Student: The target is the human inhibin beta C chain: GIDCQGGSRMCCRQEFFVDFREIGWHDWIIQPEGYAMNFCIGQCPLHIAGMPGIAASFHTAVLNLLKANTAAGTTGGGSCCVPTARRPLSLLYYDRDSNIVKTDIPDMVVEACGCS

The starting minibinder is: VKLFELTKEIVERILEFFEKNAEIFKSDDFSEEDYEEIYKKIKDPAVRAYFYFMYKFYKNGGEDIFKNFKELYEFAYKKLKELLEKLSN

Backbone model:
């Protein structure tokens, strides 16, 4: 996957940081101050979606190339720009009883995007 | 790598999404099936990411703070409305 660059329309990861203070979640979240939510944007044309480095997996790459070579693949649906790798987010927060809790929430930070 | 942050326009789109789905979010029995149905229909990537964050948090610790998804929704909605007012001034 690639990170978004100005002017590119291809599937990429857009870094998107959300400050907990701005959205009011800091009332109970102690750390971190914000979180790299990130998301995937961009186009997955069938003639490119099957290429190595763009496709989410080898299986997806093969399917996208097959779709690009058939009318059924073209009419039956397009490839989507989706997360292909994520990592957890560790939070330190107050629960309802004012206890300090640390938790690791899986699959919160988008690390890579690709065409499925 | 360029950092993208919450703008007035993004906050407005998230609030519109919240308002469109308010009746189901205020349900006392909001379910994972309800989440999945709504999530798959979201086309705006930023709104989709924000909703994913809300639900993942709720399922992975948010129940320590909020009795149900409705309470989280009402908290989040109130805070975004407040943010929008700040961004509009």
């Amino acid at each position: 996957g690639i990170d978004c660059q100005g002017g590119s329309r291809m599937c990429c990861r857009q870094e998107f940081f959300v400050d907990f203070r701005e959205i009011g979640w800091h009332d109970w979240i102690i750390q971190p101050e914000g979180y790299a939510m990130n998301f995937c944007i961009g186009q997955c044309p069938l003639h490119i979606a099957g290429m190595p480095g763009i496709a989410a997996s080898f299986h997806t790459a093969v399917l996208n190339l097959l779709k690009a070579n058939t009318a059924a693949g073209t009419t039956g649906g397009g490839s989507c720009c989706v997360p292909t790798a994520r990592r957890p987010l560790s939070l330190l927060y107050y629960d309802r009883d004012s206890n300090i809790v640390k938790t690791d929430i899986p699959d919160m930070v988008v690390e890579a995007c690709g065409c499925s | 790598v360029k950092l993208f942050e919450l703008t007035k326009e993004i906050v407005e789109r998230i609030l519109e999404f919240f308002e469109k789905n308010a009746e189901i979010f205020k349900s006392d029995d909001f379910s994972e099936e309800d989440y999945e149905e709504i999530y798959k229909k979201i086309k705006d990537p930023a709104v989709r990411a924000y909703f994913y964050f809300m639900y993942k948090f709720y399922k992975n610790g948010g129940e320590d703070i909020f009795k149900n998804f409705k309470e989280l929704y009402e908290f989040a909605y109130k805070k975004l409305k407040e943010l929008l007012e700040k961004l509009s001034n």

All structures and effects here are a structural model's predictions, plausible but not measured.

What does swapping the binder's F to W at position 53 do?

Tutor: Predicted affinity decreases. F53, in helix 3, sits among the target's F20, W25, Y35, M37 and M108. Tryptophan keeps these neighbors and adds a hydrogen bond to Y35, but binder A49 loses target F39 and binder Y50 loses target I23. The larger ring may displace the helix, and the starting design remains the incumbent.

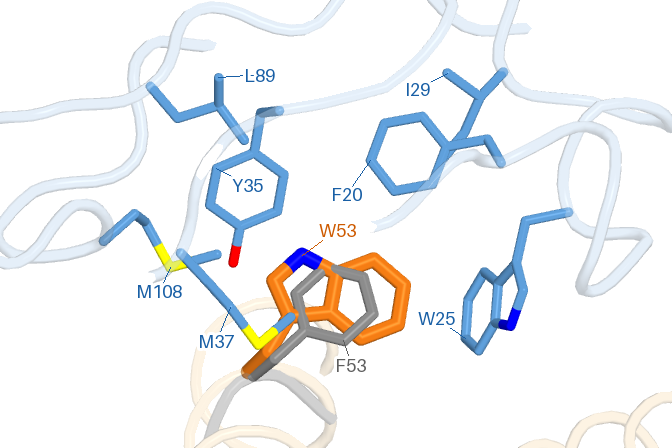
F to W at position 53, with the old side chain gray, the new one orange, and target residues including F20, W25 and Y35 blue. These views use one predicted model apiece and draw its polar contacts as dashes; the text follows the consensus of the predictions, so the two can differ.

Student: What about that swap together with Y to M at position 50?

Tutor: The pair underperforms in silico. In helix 3, M50 keeps target M37 and trades I23 for V18. W53 reaches target L89, but binder M54 leaves target W25, and binder K56 loses its hydrogen bond to the target's P106 backbone. Again, extra bulk seems to cost neighboring contacts.

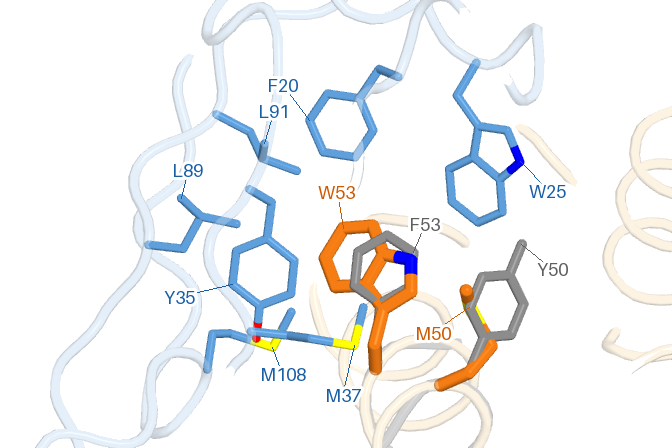
F to W at position 53 and Y to M at position 50, with target F20, W25, M37 and L89.

Student: And E to M at position 63 with K to N at position 79?

Tutor: The predicted effect is neutral, so the incumbent stays. Loop position 63 bonds to target R96 through its backbone, which methionine does too. In helix 4, K79's salt bridge to target D27 gives way to an asparagine hydrogen bond to the target's I23 backbone, which may compensate.

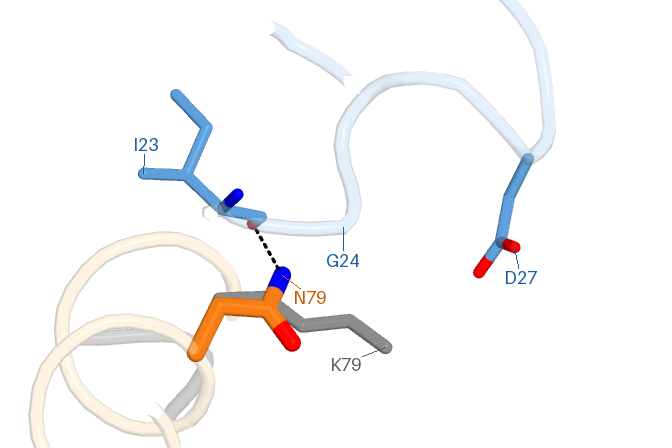
K to N at position 79, with target I23, G24 and D27.

Student: How about E to M at position 5 and Y to K at position 52?

Tutor: This step is computed to be unfavorable. Loop position 5 only grazes the target either way. Y52, in helix 3, lies against target R86 and hydrogen-bonds to it and to the target's D107 backbone. Lysine loses these contacts and puts a positive charge beside the arginine, a plausible cause, though the swaps aren't separated.

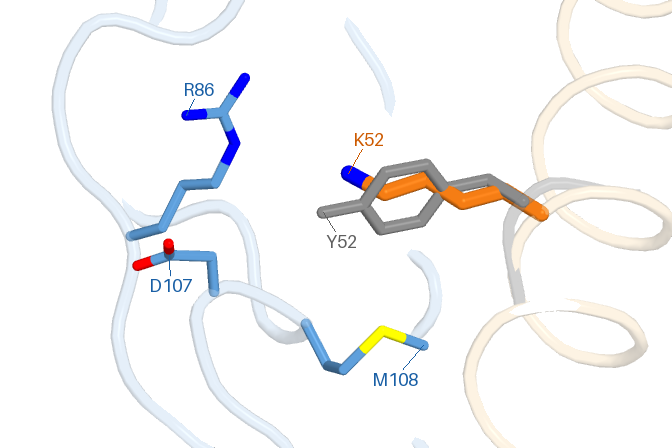
Y to K at position 52, with target R86, D107 and M108.

Student: What happens with F to P at position 4?

Tutor: Predicted affinity is about the same, and the swap isn't kept. F4, in the N-terminal loop, touches target Q14, F16 and F39 and pairs its backbone with E15 and F17. Proline, lacking an amide hydrogen, keeps only the F17 bond and rests against E15. The contacts don't explain why these losses cost so little.

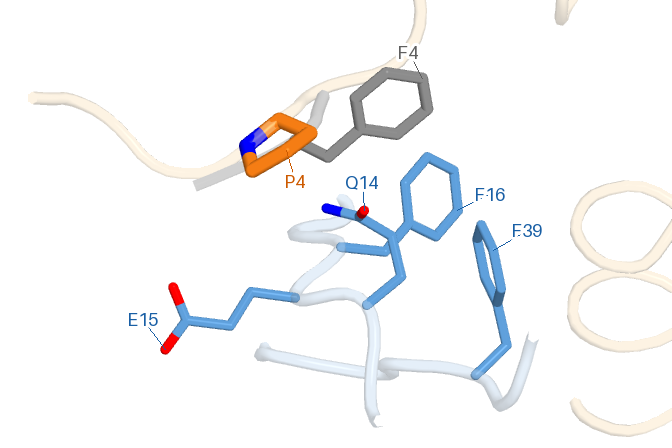
F to P at position 4, with target Q14, E15, F16 and F39.

Student: And L to D at position 3 with K to T at position 79?

Tutor: That is expected to be a weaker binder. L3 lies against target F17, whereas aspartate, poorly suited to an aromatic face, finds no lasting partner. T79 exchanges the salt bridge for a bond to the target's I23 backbone. A similar exchange accompanies the neutral asparagine result, so I suspect position 3 more.

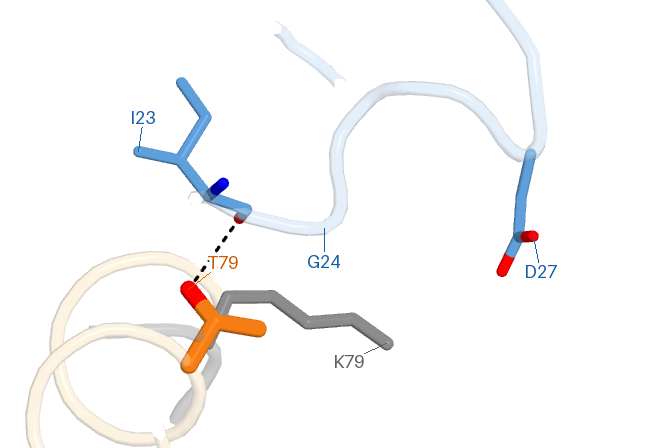
K to T at position 79, with target I23, G24 and D27.

Student: What about P to I at position 45 with F to V at position 75?

Tutor: The predicted effect is strongly negative. P45, in helix 3, meets target F39 and I41, while F75, in helix 4, meets target W25. The variant can't be placed reliably, so its contacts are unknown. Disturbing two separate hydrophobic patches may be too much.

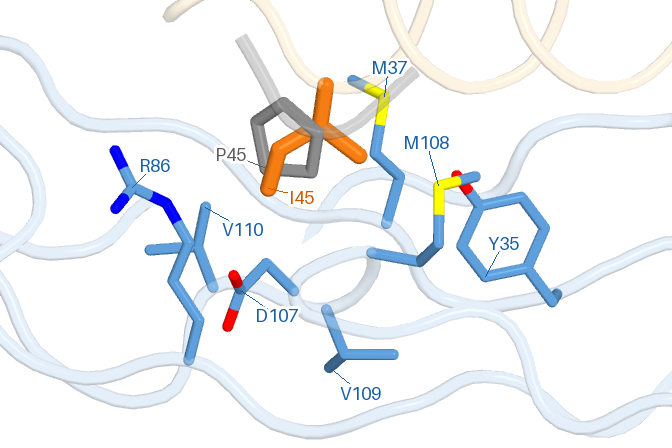
P to I at position 45, with the old binder overlaid on the new pose near target Y35, M37, R86 and M108.

Student: How do E to F at position 5 and A to V at position 49 fare?

Tutor: They outperform in silico, giving a new incumbent. F5 settles against target F17, which glutamate only brushes. In helix 3, V49 keeps alanine's contacts with target M37 and F39 and also reaches F16. Both plausibly bury more nonpolar surface, and neither can take the credit alone.

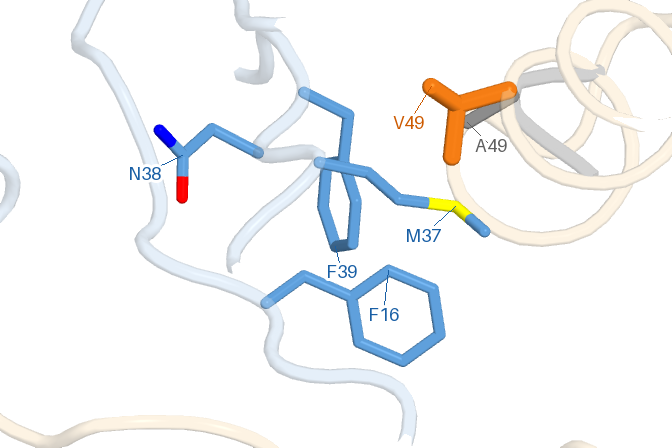
A to V at position 49, with target F16, M37 and F39.

Student: What does I to L at position 65 do?

Tutor: Predicted affinity decreases, so isoleucine stays. In this loop, leucine retains target W28 and Y93, adding contact with D95 and a backbone bond to R96. However, hydrogen bonds from binder D64 to target Y93 and from binder Y52 to target R86 disappear, which may outweigh the gains.

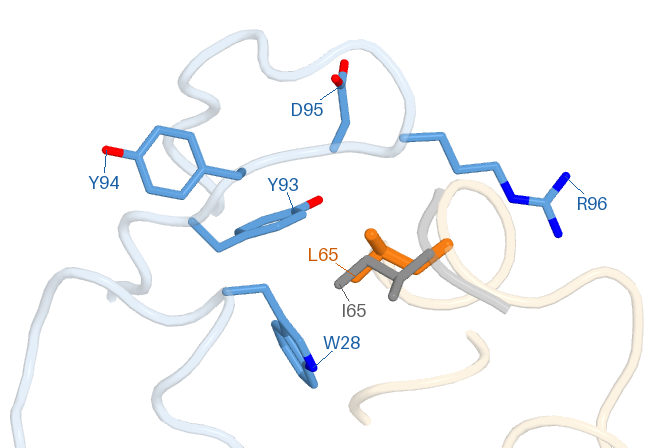
I to L at position 65, with target W28, Y93, D95 and R96.

Student: And F to I at position 4?

Tutor: The swap is computed to be favorable and joins the incumbent. Isoleucine preserves the backbone bonds to target E15 and F17 and the contacts with Q14 and F16. It also reaches target F39, which F4 no longer touches by this stage. Its beta-branched shape may suit this strand-like pairing.

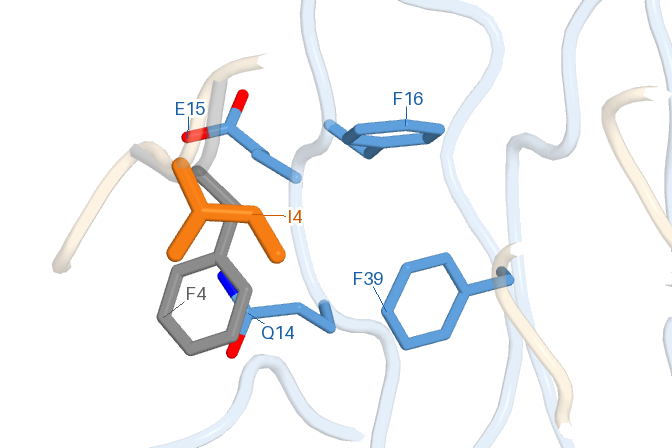
F to I at position 4, with target Q14, E15, F16 and F39.

Student: What about Y to F at position 50 with F to H at position 75?

Tutor: The predicted effect is negative. Position 50 touches target I23 with or without its hydroxyl. H75 stays beside target G24 and W28 but loses W25, and binder F57 loses target W28. A more polar ring probably suits these tryptophans less well, though either swap could contribute.

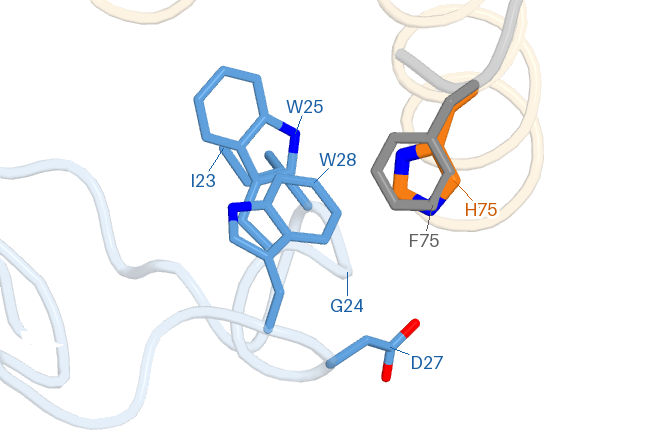
F to H at position 75, with target G24, W25 and W28.

Student: And P to Y at position 45 with V to I at position 49?

Tutor: Predicted affinity decreases sharply. In the incumbent, P45 and V49 together cover target F16, M37, F39 and I41, but the variant has no trustworthy binding arrangement to compare. Larger side chains may overcrowd this patch. Both steps replacing P45 end this way, although neither changes it alone.

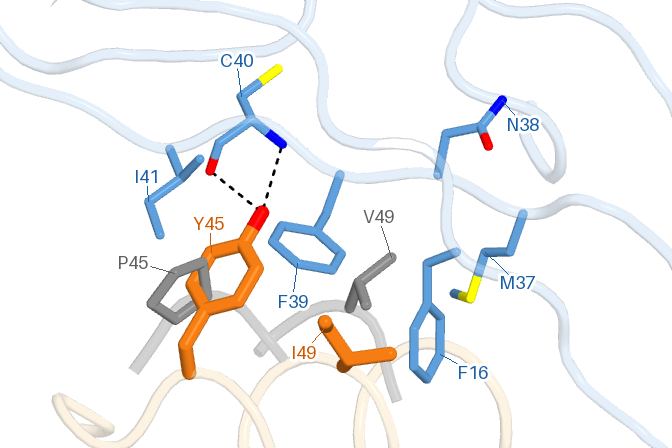
V to I at position 49 and P to Y at position 45, with target F16, M37, F39 and I41.

Student: How about L to V at position 3 and F to I at position 57?

Tutor: This is expected to be a stronger binder, and it becomes the incumbent. V3 keeps target E15 while giving up F16 and F17. In helix 3, I57 stays against target W25 and W28 and trades L91 for M108. Nearby, binder D64 and I65 gain packing against target Y93 and D95, respectively. A smaller residue 57 may let that loop settle, but the contacts offer no clear explanation.

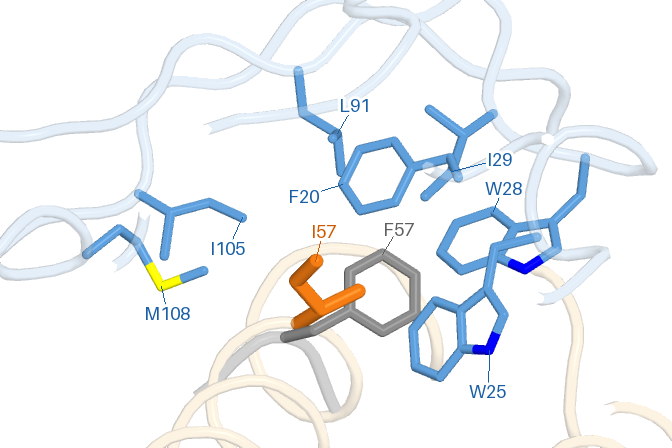
F to I at position 57, with target W25, W28, L91 and M108.

Student: What comes of K to Q at position 56 with K to H at position 79?

Tutor: They perform about as well as the incumbent in silico and aren't kept. In helix 3, Q56 loses target I105 but still touches M108 and bonds to the P106 backbone, a bond that needs no charge. H79 keeps target I23 and G24 without the D27 salt bridge, again suggesting that the bridge is dispensable.

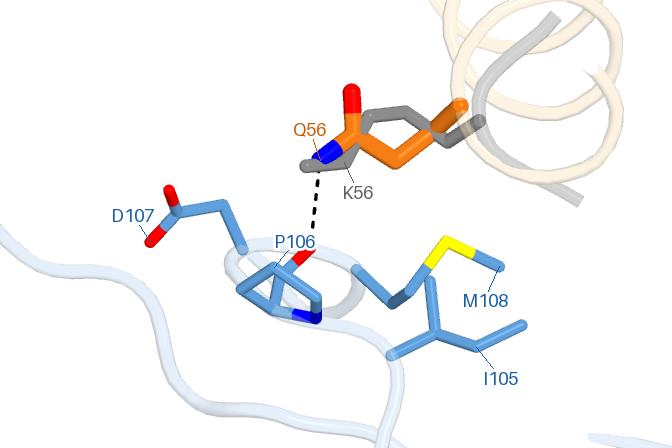
K to Q at position 56, with target I105, P106 and M108.

Student: And I to L at position 10 with K to I at position 79?

Tutor: That is computed to be strongly unfavorable. Position 10, in helix 1, touches target F16 either way. I79 keeps target I23 but loses G24 and D27, while binder Y50 and F75 lose target I23 and W28, respectively. The missing bridge alone is an unlikely cause, given the neutral steps. Position 79 may need polarity, or leucine may disturb the binder's own packing.

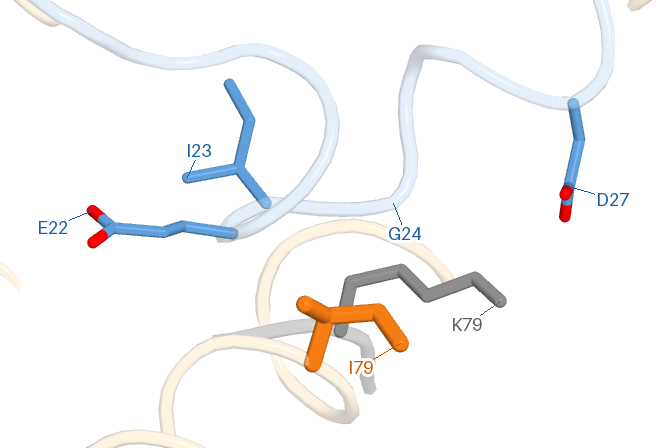
K to I at position 79, with target I23, G24 and D27.

Student: Which design comes out best overall?

Tutor: The one carrying L to V at position 3, F to I at position 4, E to F at position 5, A to V at position 49 and F to I at position 57. It far outperforms the start in silico, with a confidently modelled interface.

Its sequence is: VKVIFLTKEIVERILEFFEKNAEIFKSDDFSEEDYEEIYKKIKDPAVRVYFYFMYKIYKNGGEDIFKNFKELYEFAYKKLKELLEKLSN

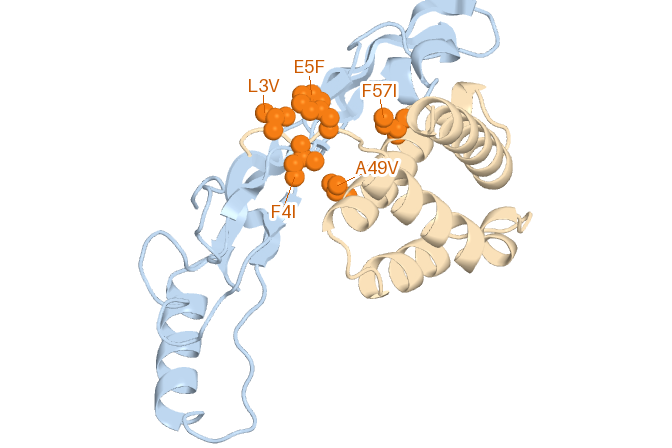
The final complex, with the target pale blue, the binder pale orange and side chains that differ from the start as orange spheres.

Student: So what does this target want from a binder?

Tutor: The predictions favor closely fitted hydrophobic side chains on two patches. Around target F16, F17 and F39, they favor isoleucine at binder position 4 with its backbone pairing, phenylalanine at 5 together with valine at 49, and retaining proline at 45. Around target W25, W28 and M108, they favor phenylalanine at 53 and 75, and isoleucine at 57, seen only alongside valine at 3.

At the polar edges, they favor keeping binder Y52 against target R86, and binder D64 and I65 near target Y93 and D95. Positions 56 and 79 appear to tolerate some other polar residues.

They argue against tryptophan at 53 and leucine at 65. Less certainly, since these swaps come in pairs, they also disfavor aspartate at 3, lysine at 52, extra bulk at 45, smaller or more polar residues at 75, and isoleucine at 79.